Mutating a minibinder against a Laceyella cAMP-binding domain

The target was the cAMP-binding domain of a Laceyella protein annotated as CRP or a regulatory subunit of cAMP-dependent protein kinases.

Target sequence: MEKAIQTFLSQCPNDQWIEHHPVQMEPEKVYIIQVGYGTLWETKEDGNHVLLDVLQEGSIFEVPFIPDRTCEFHPHSPVQVSICDWREVLHSPIAASVIAELRKYWTRVQTLQMIKHNKFVEDRLIQFLFFLAQPFQSKTNEHQLALPFPITHEELAAAILSTRATITRCLSQLRRECKIDYFQKQGKRYILLTNRFIHSLMSTQPEICLAKLTPSTNISKAKRIS

Starting minibinder: SRPEAEAEIVGENKIRVRIRKGKYSKTLTIEFDVKDDPEDYELVIFVFRNFDGKLYAIIYARKKGSKELIYLELTELVES

All structures and binding effects described here were inferred by computation, and none was observed experimentally.

The first mutant was Val10→Ile, in the binder's first strand, where valine made no lasting contact with the target. Our calculations indicated that it was neutral toward complex formation. Isoleucine made no lasting contact either, so its extra methyl group probably had nothing to act on. The starting design remained the baseline.

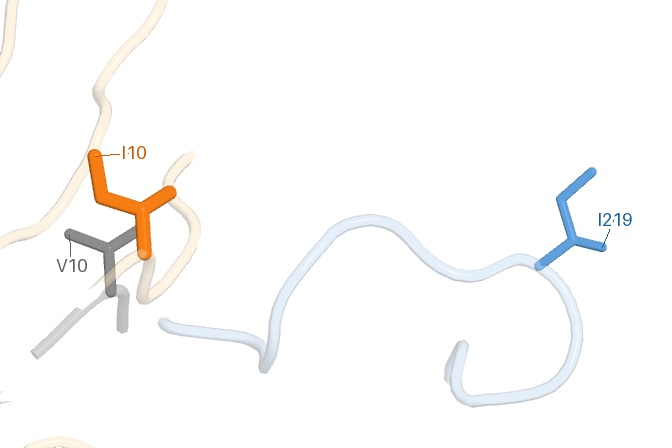
Val10→Ile near target Ile219, with the old side chain in gray, the new one in orange and target residues in blue. These views use one predicted model apiece and draw its polar contacts as dashes; some don't hold up in repeat predictions, and the text doesn't count them.

Ala5→Gln + Val10→Glu altered the same strand, where Ala5 grazed target Cys209, Leu210 and Ala211. With both applied, binding was expected to weaken. Gln5 packed against those residues and hydrogen-bonded to the Leu210 backbone, while Glu10 stayed clear of the target. Binder Pro3 lost target Cys209 and binder Phe51 lost target Ile115, but the contacts did not reveal which mutation was responsible.

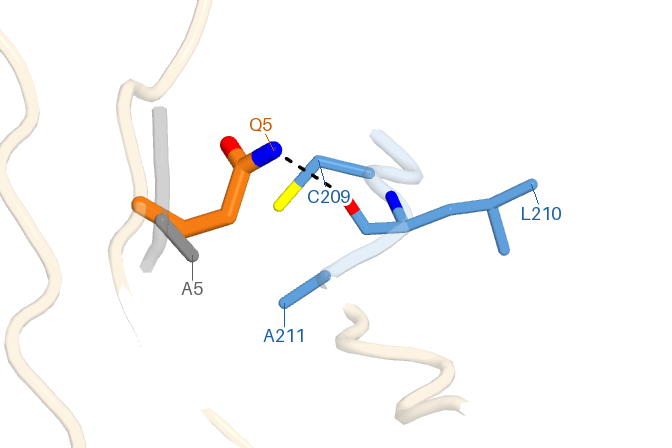
Ala5→Gln with target Cys209, Leu210 and Ala211.

Next came Ile45→Glu + Leu69→Ile. Ile45, in the binder's fourth strand, paired backbone to backbone with target Cys209 and packed against it, while the loop residue Leu69 made a backbone hydrogen bond to target Asn195. The predicted association deteriorated sharply, and no reliable bound arrangement emerged. Burying a carboxylate between paired strands is costly, which makes Glu45 the likelier cause, although it was never tested alone.

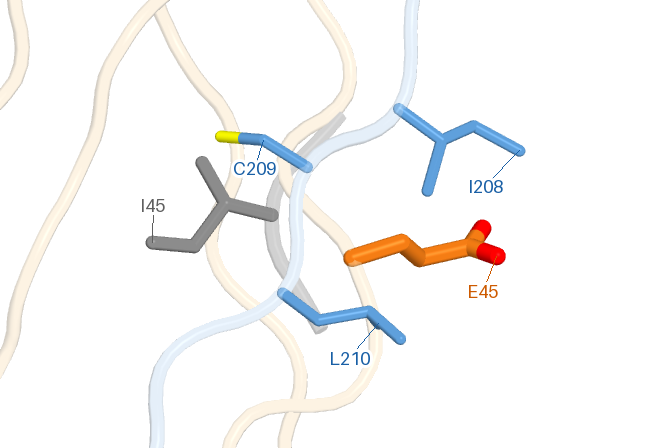
Ile45→Glu overlaid on the baseline pose, with target Ile208, Cys209 and Leu210.

Val10→Trp + Asp52→Thr combined the first-strand site with a loop aspartate that brushed target Thr111, Met114 and Gln134. Against the target, the pair made for a worse binder in the model. Trp10 found no steady partner, and Thr52 packed on Met114. Either an exposed indole or the loss of the loop's carboxylate could have been the liability.

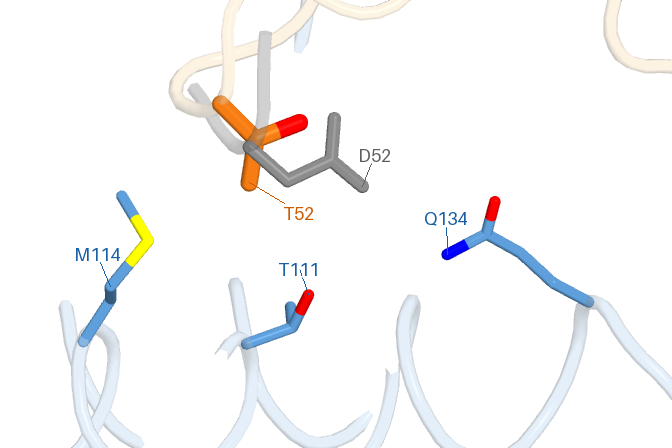
Asp52→Thr with target Thr111, Met114 and Gln134.

Leu74→Ile lay in the sixth strand, where leucine packed on target Phe130 and made a backbone hydrogen bond to target Gln137. The calculations indicated that it favored complex formation, and it became the baseline. Ile74 kept both interactions and also reached target Ile198. Binder Asn50 and Tyr60 gained hydrogen bonds to target Gln127 and His199, respectively, although some packing was lost elsewhere. Beta-branched residues suit strands, so isoleucine may have steadied this one against the hydrophobic helical surface.

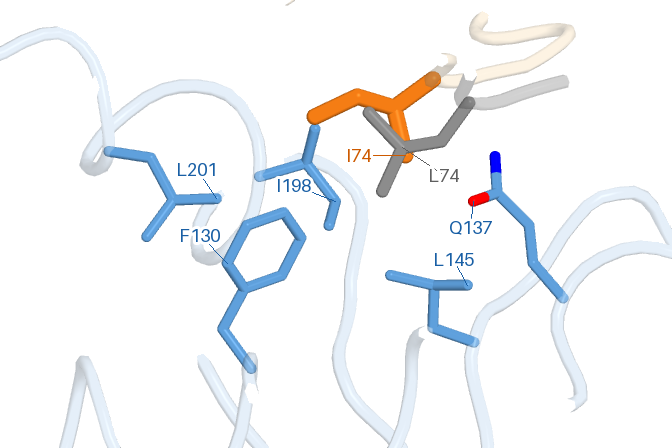
Leu74→Ile with target Phe130, Gln137, Leu145, Ile198 and Leu201.

Phe48→Met replaced a fourth-strand ring that lay against target Leu201, Met202 and Pro206. With it applied, binding was expected to weaken greatly. Methionine held on to Met202 alone, and the bond from binder Asn50 to target Gln127 disappeared. Hydrophobicity by itself seemed insufficient here, probably because a thin, flexible chain could not cover the patch as a broad, rigid ring did.

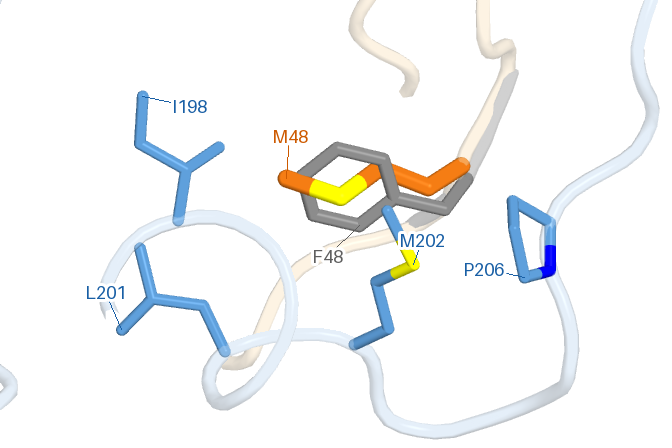
Phe48→Met with target Ile198, Leu201, Met202 and Pro206.

In Glu6→Ile + Leu43→Val, the first-strand glutamate only skimmed target Ala211, while the fourth-strand leucine paired with the Ala211 backbone and packed on target Leu213. The modelled association seemed to hold, and the baseline stayed. Ile6 remained marginal, and Val43 preserved both of leucine's interactions. A smaller aliphatic residue could apparently do the same job, since strand pairing uses the main chain.

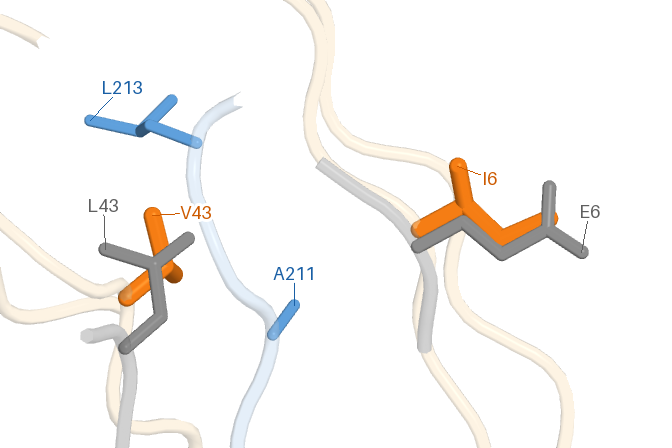
Glu6→Ile + Leu43→Val with target Ala211 and Leu213.

Val10→Ile was then tried on the Ile74 baseline, where valine just reached target Ile219. It made for an essentially unchanged binder by prediction and was not kept. Isoleucine brushed target Ser216 instead, trading one glancing contact for another.

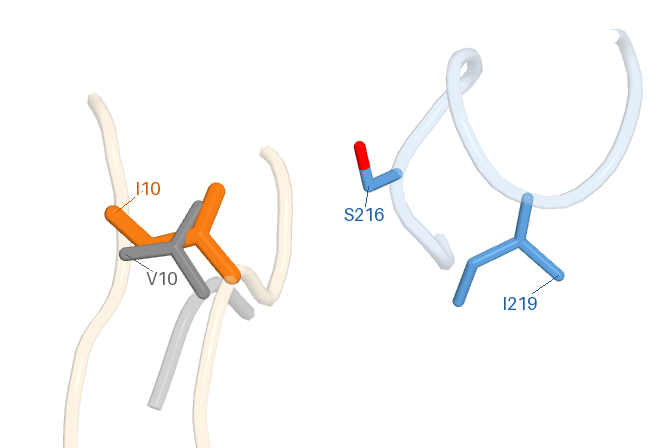
Val10→Ile with target Ser216 and Ile219.

Phe48→Trp + Ile58→Val changed the ring on target Leu201, Met202 and Pro206 together with a fifth-strand residue packed on target Ile198 and Met202. Our calculations indicated that the pair favored complex formation, and both mutations entered the baseline. Trp48 covered the same residues as phenylalanine, Val58 kept Ile198 but released Met202, and binder Phe46 gained target His199. The smaller valine may have made room for the larger indole, though neither mutation was isolated.

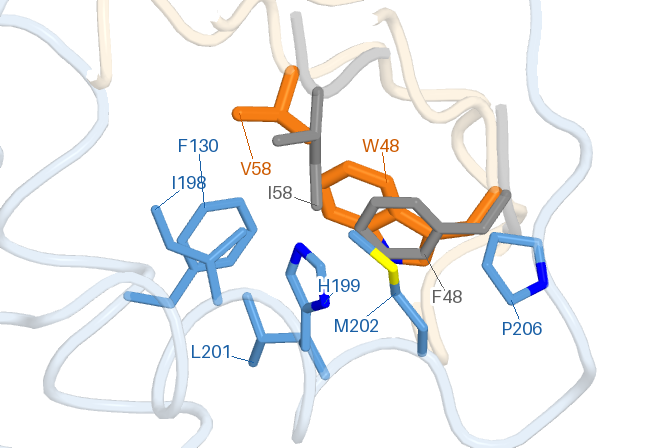
Phe48→Trp + Ile58→Val with target Phe130, Ile198, His199, Leu201, Met202 and Pro206.

Asp33→Lys reversed the charge of a loop residue that lightly touched target His143. With it applied, binding was expected to persist much as before. Lys33 packed on His143 and made a backbone hydrogen bond to it, yet the baseline was not displaced. Contacts between loops at an exposed edge may repay little more than the cost of ordering them.

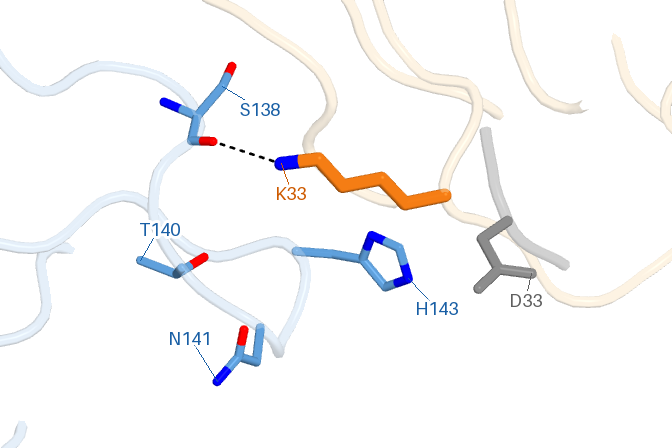
Asp33→Lys with target Ser138, Thr140, Asn141 and His143.

Ala7→Gly + Asp33→Ser paired that loop site with a first-strand alanine whose backbone was hydrogen-bonded to target Thr214. The computed association seemed to hold, and neither mutation was adopted. Gly7 paired with the backbones of both target Lys212 and Thr214, while Ser33 only grazed His143. Position 7 apparently worked through its main chain and could spare the methyl group.

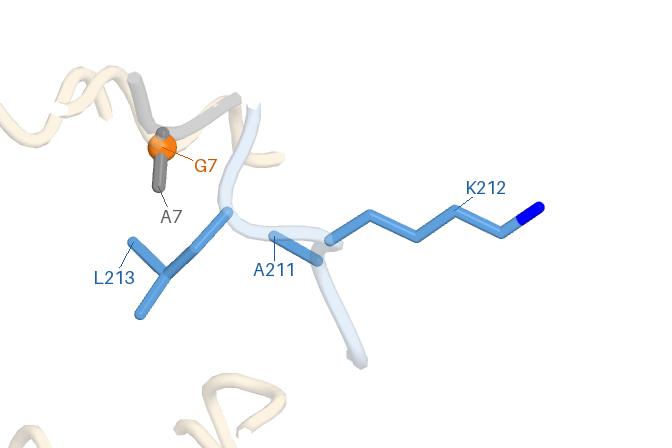
Ala7→Gly with target Ala211, Lys212 and Leu213.

Val10→Ile returned on the Trp48 baseline, with valine again at the fringe of target Ile219. Once more it made for a binder of about the same predicted strength. Isoleucine had no steady target contact, consistent with a side chain lying outside the interface.

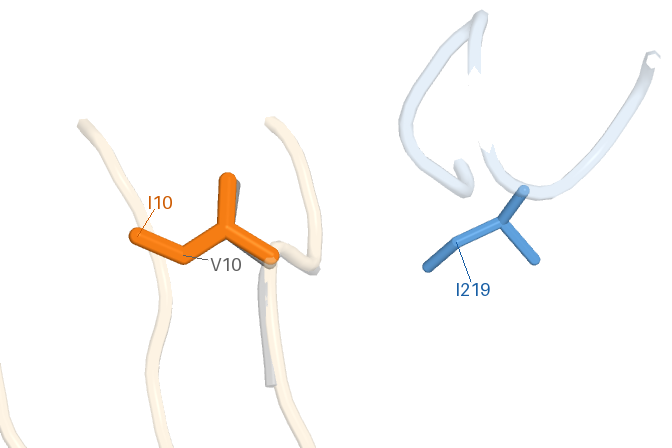
Val10→Ile with target Ile219.

Asn50→Ile changed a fourth-strand amide that hydrogen-bonded to target Gln127. The calculations indicated that it strongly disfavored complex formation. Isoleucine lost that bond and packed on target Phe130 and Leu201, while binder Trp48 lost Leu201 and binder Ile74 lost target Ile198. The new side chain probably competed for surface that its neighbors already used, and it could not replace the amide as a partner for Gln127.

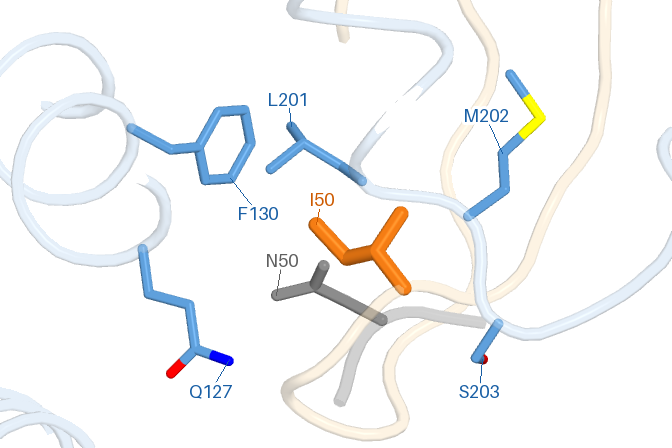
Asn50→Ile with target Gln127, Phe130, Leu201, Met202 and Ser203.

Phe32→Met + Val58→Ile replaced a loop ring packed on target Leu213 and restored the original residue at position 58, where valine touched target Ile198. With both applied, binding was expected to weaken. Each new residue kept its partner, but binder Tyr60, Leu69 and Tyr71 lost contacts with target His199, Asn195 and Ile198, respectively. Isoleucine may have crowded the interface once Trp48 was present, although losing the Phe32 ring could equally have been the cause.

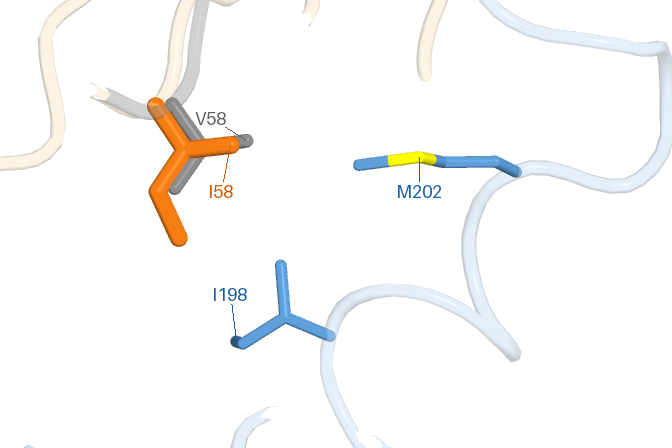
Val58→Ile with target Ile198 and Met202.

Asp52→Lys came next, at the loop position that now packed on target Met114. The modelled association deteriorated severely, leaving no dependable pose from which to read new contacts. As a single mutation, it showed that the prediction was sensitive to this site. The short carboxylate may have supported the loop's shape or its electrostatic fit, which would also be consistent with the poorer Thr52 double mutant.

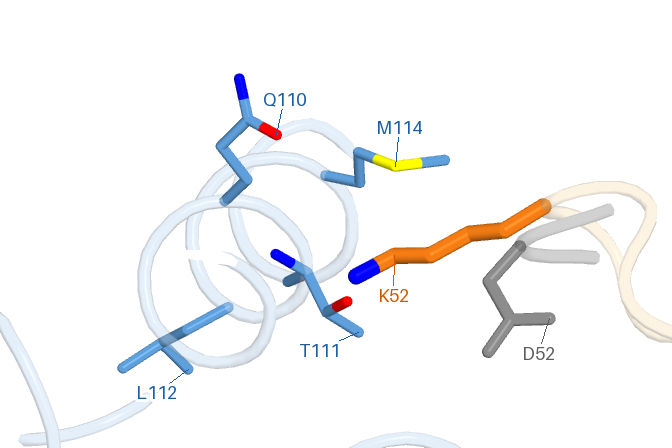
Asp52→Lys overlaid on the baseline pose, with target Gln110, Thr111, Leu112 and Met114.

Glu8→Leu altered a first-strand residue in slight contact with target Thr214. It made for a binder predicted to be about equal to the baseline, which was retained. Leucine packed on Thr214, while binder Glu39 lost target Pro215. A hydrophobic group at this edge probably buried too little surface to matter.

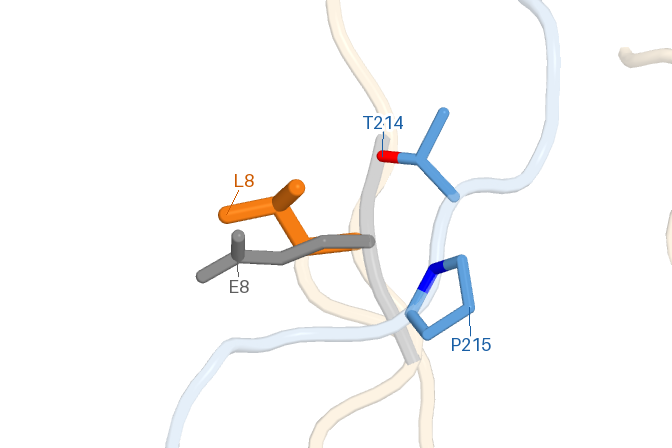
Glu8→Leu with target Thr214 and Pro215.

Ile74→Val shortened the residue that packed on target Phe130 and Ile198 and bonded through its backbone to target Gln137. Our calculations indicated that it was neutral toward complex formation, and isoleucine stayed. Valine kept only the Phe130 contact. This suggested that isoleucine's earlier advantage over leucine owed more to beta-branching, which valine shares, than to reaching Ile198.

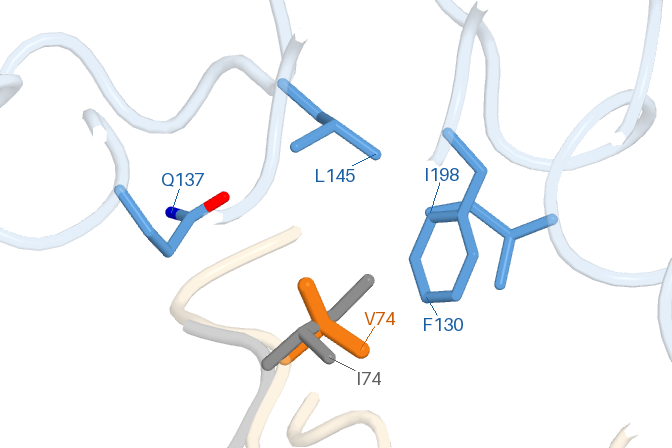
Ile74→Val with target Phe130, Gln137, Leu145 and Ile198.

Ala7→Arg + Ile74→Arg placed long, charged side chains at the site paired with target Thr214 and the site packed on target Phe130 and Ile198. With both applied, binding was expected to weaken. Arg7 kept its backbone bonds, added pairing with target Lys212 and packed on target Ala211 and Leu213, but binder Ile9 lost its pairing with target Thr214 and Ser216. Arg74 left the hydrophobic patch for target Pro135, Phe136 and Leu145, hydrogen-bonding to the Pro135 backbone. Either disruption could have outweighed the new contacts.

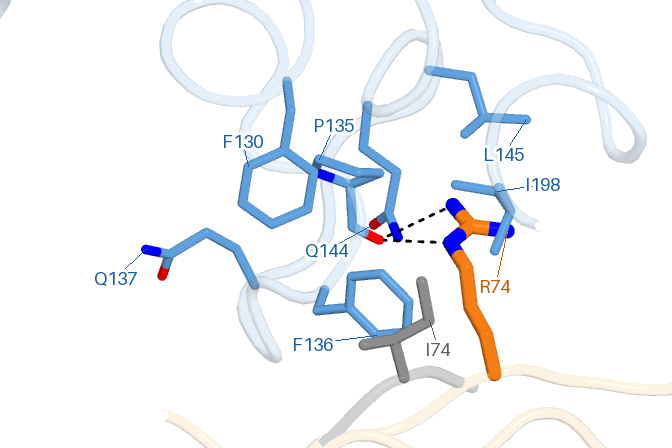
Ile74→Arg with target Phe130, Pro135, Phe136, Gln137, Gln144, Leu145 and Ile198.

The best design overall therefore carried Phe48→Trp + Ile58→Val + Leu74→Ile. Its predicted binding was far better than that of the starting design, and its interface was modelled with confidence.

Final sequence: SRPEAEAEIVGENKIRVRIRKGKYSKTLTIEFDVKDDPEDYELVIFVWRNFDGKLYAVIYARKKGSKELIYLEITELVES

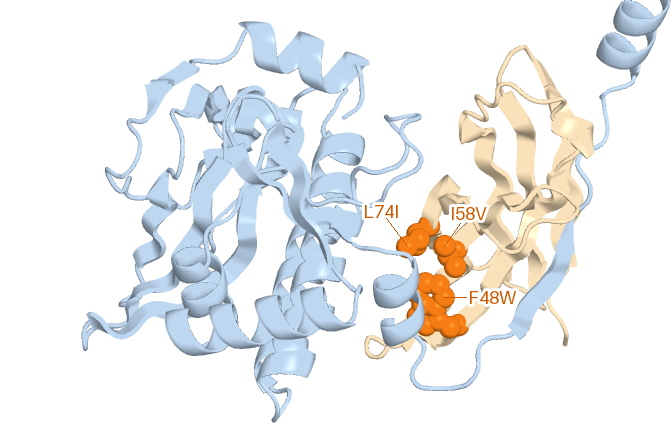
The final complex, with the target in pale blue, the binder in pale orange and the side chains that differ from the start as orange spheres.

The predictions favored a binder that paired along the target's main chain, with binder Leu43, Ile45 and Val47 bonding to target Ala211, Cys209 and Glu207, and binder Ala7 and Ile9 continuing the pairing at target Thr214 and Ser216. Aliphatic side chains suited the fourth-strand positions, and small ones sufficed at position 7. Beside this pairing, the favored design set binder Phe46 and a broad aromatic at position 48 against target Met202 and Pro206, with a compact valine at 58 accompanying Trp48. Position 74 preferred a beta-branched hydrophobic residue on target Phe130. Binder Phe51, Tyr56, Tyr60 and Tyr71 supplied further aromatic packing, though none was varied.

The models also favored keeping binder Asn50 as a polar partner for target Gln127, and Asp52 beside target Met114. They argued against methionine at 48, isoleucine at 50 and lysine at 52 and, less certainly because the mutations came in pairs, against charge at 45 or 74. Changes at peripheral binder positions 6, 8, 10 and 33 brought no predicted gain, even when they added contacts.